Q: How can a nanobody grip a surface where greasy side chains, charged groups and exposed backbone lie side by side, each needing a different partner? That is the problem at this site on an aminoglycoside phosphotransferase (APT) family kinase protein from Actinomycetes.

The target is: MAELVRELHDLTAASALAGSREVVCHNDLASRNTVYRDSGDGSYLPVAFIDWDLAGPGSRIHDVAYLCWQFVIGDPDRPDPITAGKQLRLICDAYGLSERTDLLPAIMACQDRNWRQIEASANAGDEVSQRLRDLGAVRTGQATYQWTATHQHEIERVLG

The starting nanobody is: QVQLQESGGGLVQPGGSLRLSCAASGDDVLFPIMGWYRQSPGKQRELVATITFNGFEKHVYSVKGRFTISRENAKNAWYLQMNSLKPEDTGVYYCHAVDFRRERSWGQGTQVTVSS

Computed backbone of the complex, before any changes:
């Protein structure tokens, strides 16, 4: 998955689609937006991404942070900070991200933007967002943000 | 190195049930997709079901409604609940995982036998 994101970023780098930015970011990298294909050897592998509706010019680290949020830190069953740092390193190594200083800030920006967007949409009358808020999505997002901020240095020591 | 270990296979009568388990070794392993494959005698290995880290499931048509895949991310484990078993479900069942580099890991297999 992360290796596929790197290939797509490299294809868009310095293209007209990236404009003055580093690459084209997908901005919605989740398992539901991934196409999987059964190969001839009987295995099931990710081969493409879909739902590029949010795609636009951006930095490589924004999509990497989105993956890290979705697959490591955003889950309520998230690991302890040392294990989280090792798992972030696995994603960064698979992508080939060498500059990691801004990764945790970028993850926290994803967390903050997400719960604020849910709250704003619910306040504007969106029924799906109101249901998400009623199920605790805003409170969970805020708690996950606070956890990440509290453990940032411990995670960063393991991340590298 | 990642190692996958299946358990829960055995002999069962038609209409019976079994629950397969797969455990991945290591606390820092992370798989965006996990699954179960099976190999019947004289046939190629085939996909049975997959589940993503976020819980999105796919099942092949022949087992839809009878088998359920599930996961416990905190334990690095995933499961196959097999109900209403038929003789054609007989085979070796393998757990399978794909990492963020698209590298695949396979278990050793567990035998499931459905016999009258």
């Amino acid at each position: 998955m992360a290796e596929l994101v790197r290939e797509l970023h490299d294809l868009t780098a310095a293209s007209a689609l990236a404009g003055s930015r580093e690459v084209v970011c997908h901005n919605d990298l989740a398992s539901r937006n991934t196409v999987y294909r059964d190969s001839g050897d009987g295995s099931y592998l990710p081969v493409a991404f879909i739902d590029w509706d949010l795609a636009g010019p951006g930095s490589r680290i924004h999509d990497v942070a989105y993956l890290c949020w979705q697959f490591v830190i955003g889950d309520p069953d998230r690991p302890d900070p040392i294990t989280a740092g090792k798992q972030l390193r696995l994603i960064c190594d698979a992508y080939g991200l060498s500059e990691r200083t801004d990764l945790l800030p970028a993850i926290m920006a994803c967390q903050d933007r997400n719960w604020r967007q849910i709250e704003a949409s619910a306040n504007a009358g969106d029924e799906v967002s109101q249901r998400l808020r009623d199920l605790g999505a805003v409170r969970t997002g805020q708690a996950t943000y606070q956890w990440t901020a509290t453990h940032q240095h411990e995670i960063e020591r393991v991340l590298g | 190195q990642v190692q996958l270990q299946e358990s829960g296979g055995g002999l069962v009568q038609p209409g019976g049930s079994l629950r397969l388990s797969c455990a991945a070794s290591g606390d820092d392993v992370l798989f965006p997709i996990m699954g179960w494959y099976r190999q019947s005698p004289g046939k190629q290995r085939e996909l049975v079901a997959t589940i993503t880290f976020n819980g999105f499931e796919k099942h092949v048509y022949s087992v839809k409604g009878r088998f359920t895949i599930s996961r416990e991310n905190a334990k690095n484990a995933w499961y196959l609940q097999m109900n209403s078993l038929k003789p054609e479900d007989t085979g070796v069942y393998y757990c399978h995982a794909v990492d963020f580099r698209r590298e695949r890991s396979w278990g050793q297999g567990t035998q499931v036998t459905v016999s009258s």

A: It has to cover the nonpolar surface while compensating polar groups for the water they lose. All structures and effects here come from computation, not experiment. Numbering runs sequentially along each chain, without an antibody scheme. Each variant is built on and compared with the reference, the best design so far.

Q: Does D28->M in CDR1 with R104->E in CDR3 gain affinity?

A: No, predicted affinity falls. Neither the start nor this variant has a reliable pose, so contacts cannot explain why.

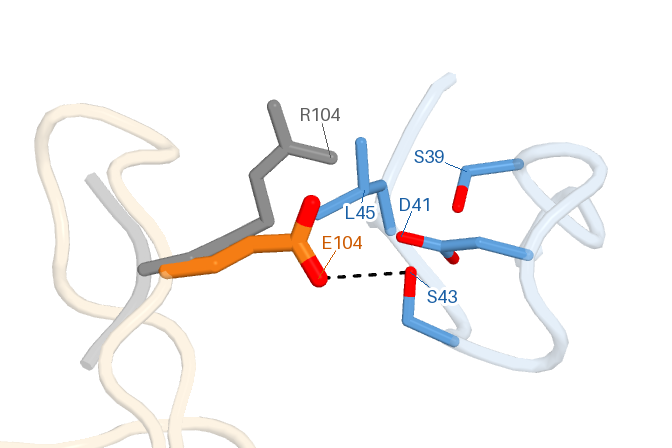
R104->E is shown near target S39, D41, S43 and L45, with the old side chain gray, the new one orange and target residues blue. These views use one predicted model apiece and draw its polar contacts as dashes; a bond that most other predictions lack is treated as absent in the text.

Q: In which direction do T52->Q and F56->E, both in CDR2, push binding?

A: Sharply upward in the prediction, making this the reference. A credible pose appears, with binder Q52 against target S31, while binder E56 finds no stable partner. Glutamine's longer reach may help, as may removing the aromatic ring, but their effects cannot be separated.

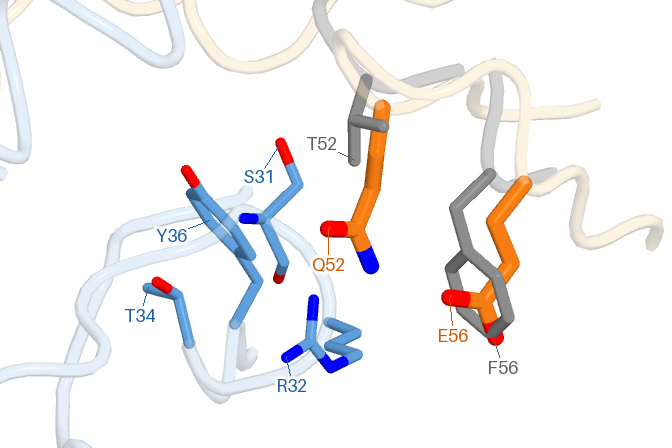
T52->Q and F56->E are shown with target S31, R32, T34 and Y36.

Q: Is F100->T in CDR3 an improvement or a regression?

A: A large predicted regression. Binder F100 nestles against target M1, A2, F71 and I91, while its backbone hydrogen-bonds to that of target M1, A2 and E3. With threonine, the pose becomes uncertain. This small, polar side chain probably cannot fill the hydrophobic patch.

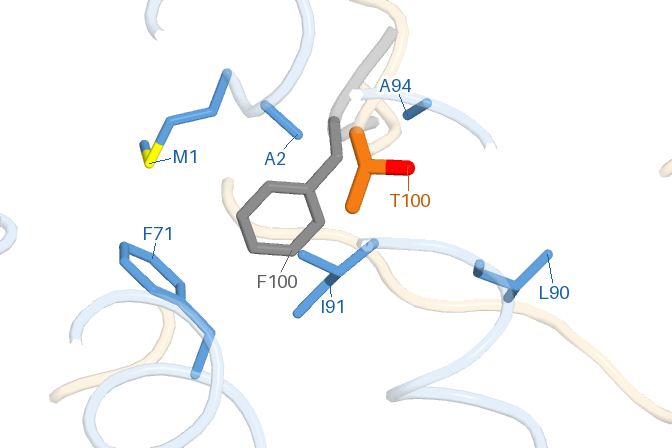
F100->T is shown with target M1, A2, F71 and I91.

Q: Does F100->M with R102->K, also in CDR3, raise affinity?

A: No, computed affinity drops. Binder M100 keeps the backbone bonds but stops packing against target M1. Binder R102 forms salt bridges with target E3 and E7, whereas lysine, lacking arginine's broad charged tip, keeps only the one to E7. Binder L30, P32 and I33 also lose packing contacts.

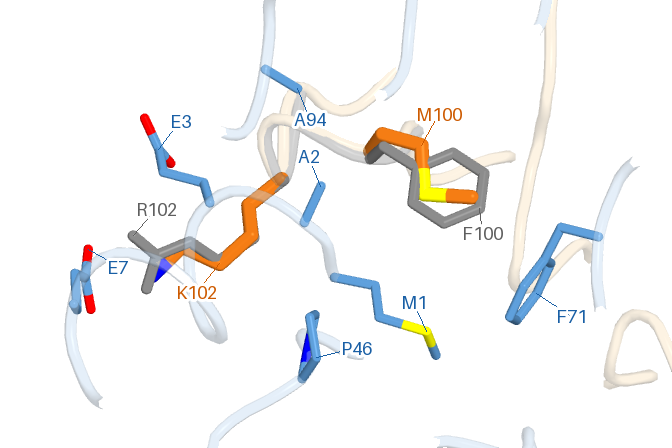
F100->M and R102->K are shown with target M1, E3, E7 and F71.

Q: Which way does binding move with Q52->S in CDR2 and R101->I in CDR3?

A: Steeply downward, as modelled. In the reference, binder Q52 touches target S31, and binder R101 lies against target D93 and A94. Both replacements are shorter, and the variant cannot be placed reliably. Either mutation could be responsible.

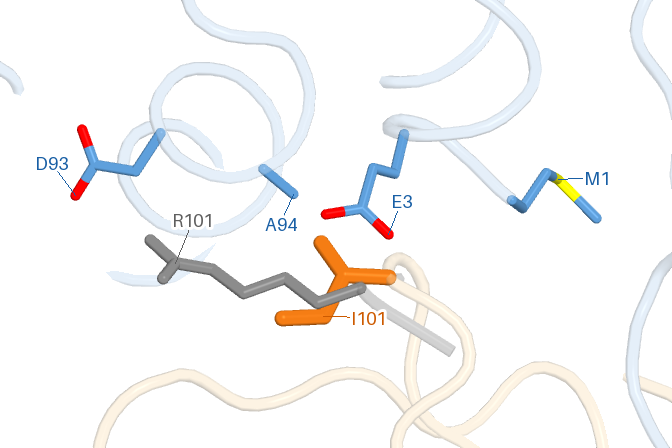
R101->I is overlaid on the reference pose, near target E3, D93 and A94.

Q: Is D27->N in CDR1 with F100->H a step forward or back?

A: A long step back for predicted binding, with no dependable pose. Binder D27 only grazes target T83 and Q87, so suspicion falls on placing polar histidine in the hydrophobic patch, though that is not isolated.

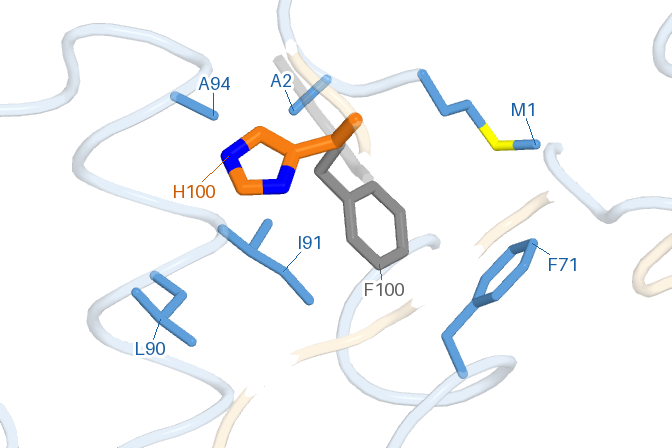
F100->H is shown with target M1, F71, L90 and I91.

Q: Does I33->F in CDR1 with R101->Y improve affinity?

A: No, expected affinity falls greatly. Binder F33 still meets target Y36 and Y44, but binder Y101 keeps target A94 and loses D93. Binder T50 also parts from target Y44, and binder R104 from target S43, suggesting that the new rings disturb the wider fit.

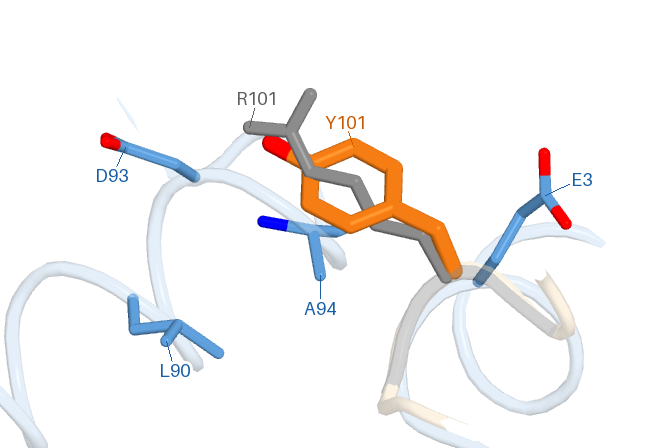
R101->Y is shown with target E3, L90, D93 and A94.

Q: Where does D28->K alone send binding?

A: Far downward, by prediction. Binder D28 rests against target K86, and the lysine variant has no convincing pose. Reversing the charge plausibly turns attraction into repulsion.

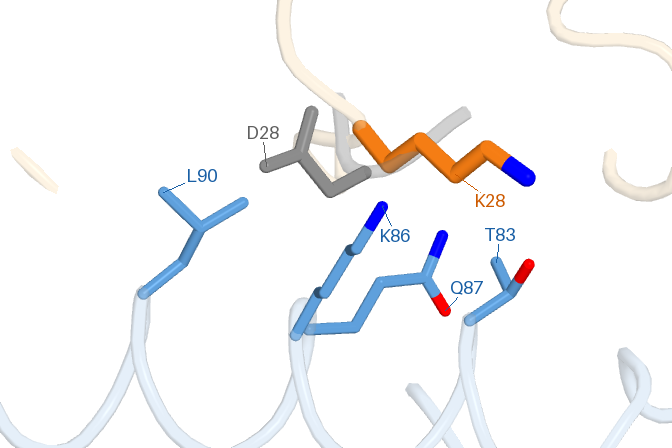
D28->K is overlaid on the reference pose, near target T83, K86, Q87 and L90.

Q: Is T50->I in CDR2 with R102->K better or worse than the reference?

A: Much worse in the model, and its placement is uncertain. Binder T50 ordinarily touches target Y44. Lysine at binder position 102 may again serve the target's glutamates less well, but the bulkier isoleucine could also contribute.

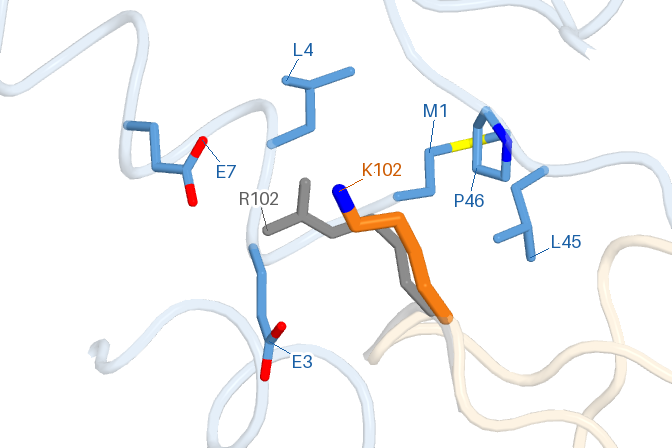
R102->K is shown with target E3, E7 and P46.

Q: Is I33->E with F100->M a gain for affinity?

A: No, predicted affinity declines. Binder E33 gains a hydrogen bond to target Y36 but gives up Y44, and binder M100 again loses packing against target M1. Binder T50 also leaves target Y44, and framework Y37 of the binder loses its bond to the backbone of target G42. The added hydrogen bond apparently does not compensate.

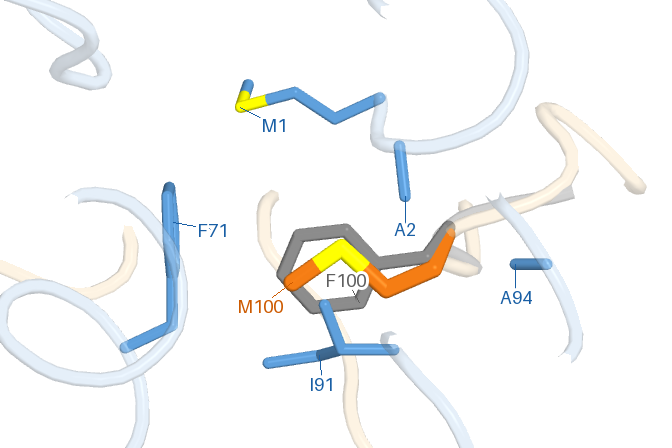
F100->M is shown with target M1, A2, F71 and I91.

Q: In which direction does R101->L push binding?

A: Strongly downward in the calculation, leaving no trustworthy pose. Leucine offers nonpolar surface, but lacks the length and positive charge that probably suit arginine beside target D93.

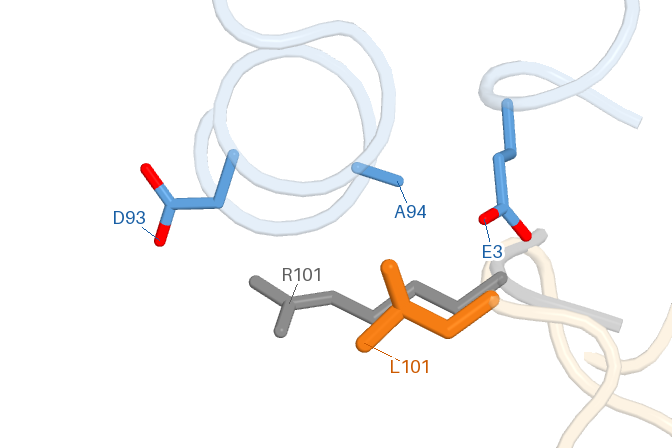
R101->L is shown with target E3, D93 and A94.

Q: Is R102->Y an improvement or a regression?

A: A severe predicted regression, without a settled pose. Binder R102 leans on target P46 and pairs with target E3 and E7. A neutral ring cannot form those salt bridges, which likely explains the loss.

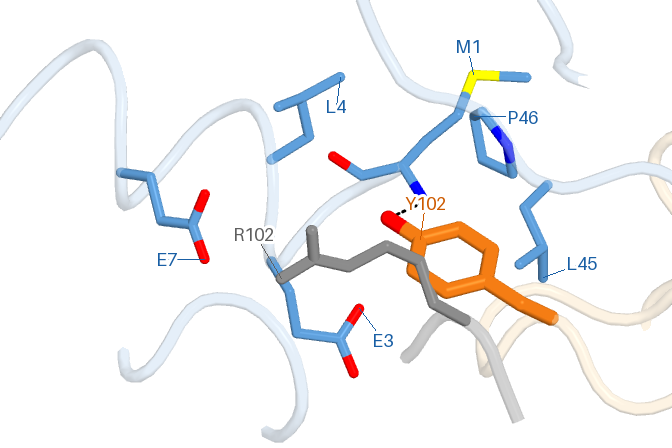
R102->Y is shown with target E3, L4, E7 and P46.

Q: Does D99->Y with R101->H, both in CDR3, increase affinity?

A: No, modelled affinity falls steeply, and the pose is unresolved. Binder D99 only brushes target M1. Histidine, shorter and mostly neutral, may be another poor substitute for arginine near target D93, although the added tyrosine could hurt too.

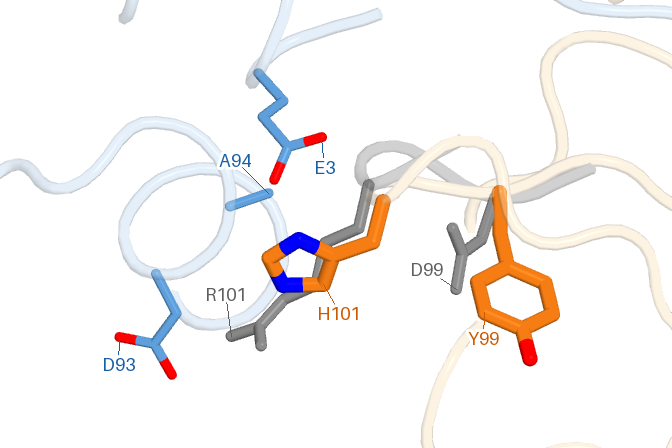
R101->H and D99->Y are overlaid on the reference pose, near target E3, D93 and A94.

Q: Which way do I33->M and T50->M move binding?

A: Upward in the prediction, so this becomes the reference. The local contacts do not explain it well: both old residues touch target Y44, whereas binder M33 retains only target Y36 and binder M50 just skims that ring. Binder R101 gains a hydrogen bond to the backbone of target D93, so the flexible methionines may let the nanobody settle differently.

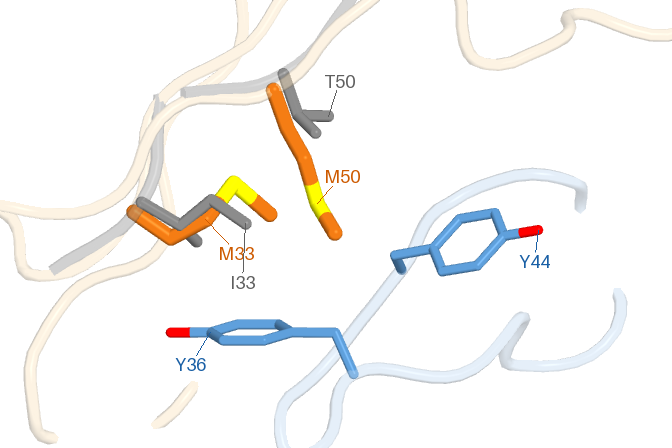
I33->M and T50->M are shown with target Y36 and Y44.

Q: Is N54->Q in CDR2 an advance or a setback?

A: A predicted advance, and it is kept. Binder N54 hardly reaches target Q70. Glutamine, one methylene longer, hydrogen-bonds to it, and also packs against target S31 and forms hydrogen bonds with it involving each partner's backbone. Binder E56 now touches target S31 too. The extra reach seems to connect these polar groups.

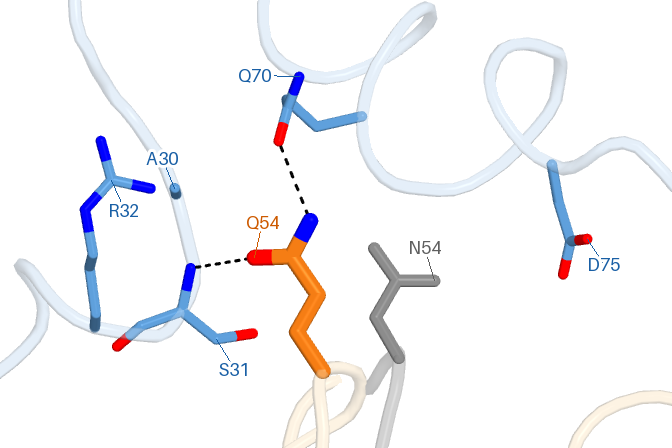
N54->Q is shown with target A30, S31, R32 and Q70.

Q: Which design comes out best overall?

A: The one carrying I33->M, T50->M, T52->Q, N54->Q and F56->E. It has a confidently modelled interface and is predicted to bind far better than the start.

Its sequence is: QVQLQESGGGLVQPGGSLRLSCAASGDDVLFPMMGWYRQSPGKQRELVAMIQFQGEEKHVYSVKGRFTISRENAKNAWYLQMNSLKPEDTGVYYCHAVDFRRERSWGQGTQVTVSS

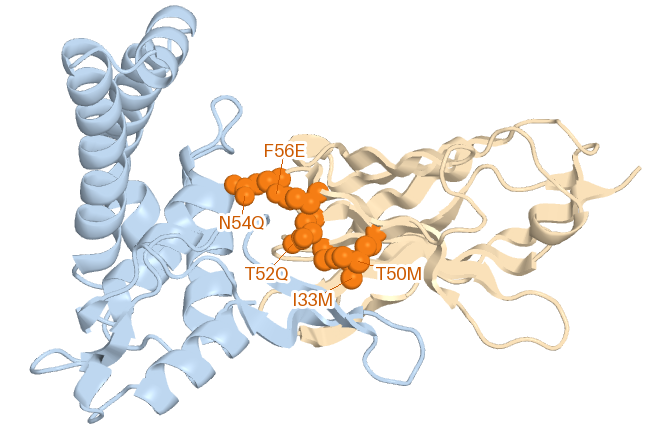
The final complex is shown with the target pale blue, the binder pale orange and side chains that differ from the start as orange spheres.

Q: What does this target want from a binder?

A: In the binder's CDR3, the predictions favor F100 filling the patch around target F71 and I91, with its backbone paired to the target's N-terminus. They also favor arginines at 101 and 102, facing target D93 and the E3 and E7 pair, respectively. In CDR1 they favor acidic D28, which in the final model touches target K86 and forms a salt bridge with target R89.

Flexible, nonpolar methionines at binder positions 33 and 50 are favored as a pair, and in that model both lie against target Y36 and Y44. Around target S31, the preferred CDR2 has long polar side chains: Q52, Q54 and E56.

The predictions argue against small or polar residues at binder position 100, replacing the arginine at 101 or 102, and a positive charge at 28. Even the milder F100->M and R102->K appear only in variants expected to bind less well, though neither is examined alone.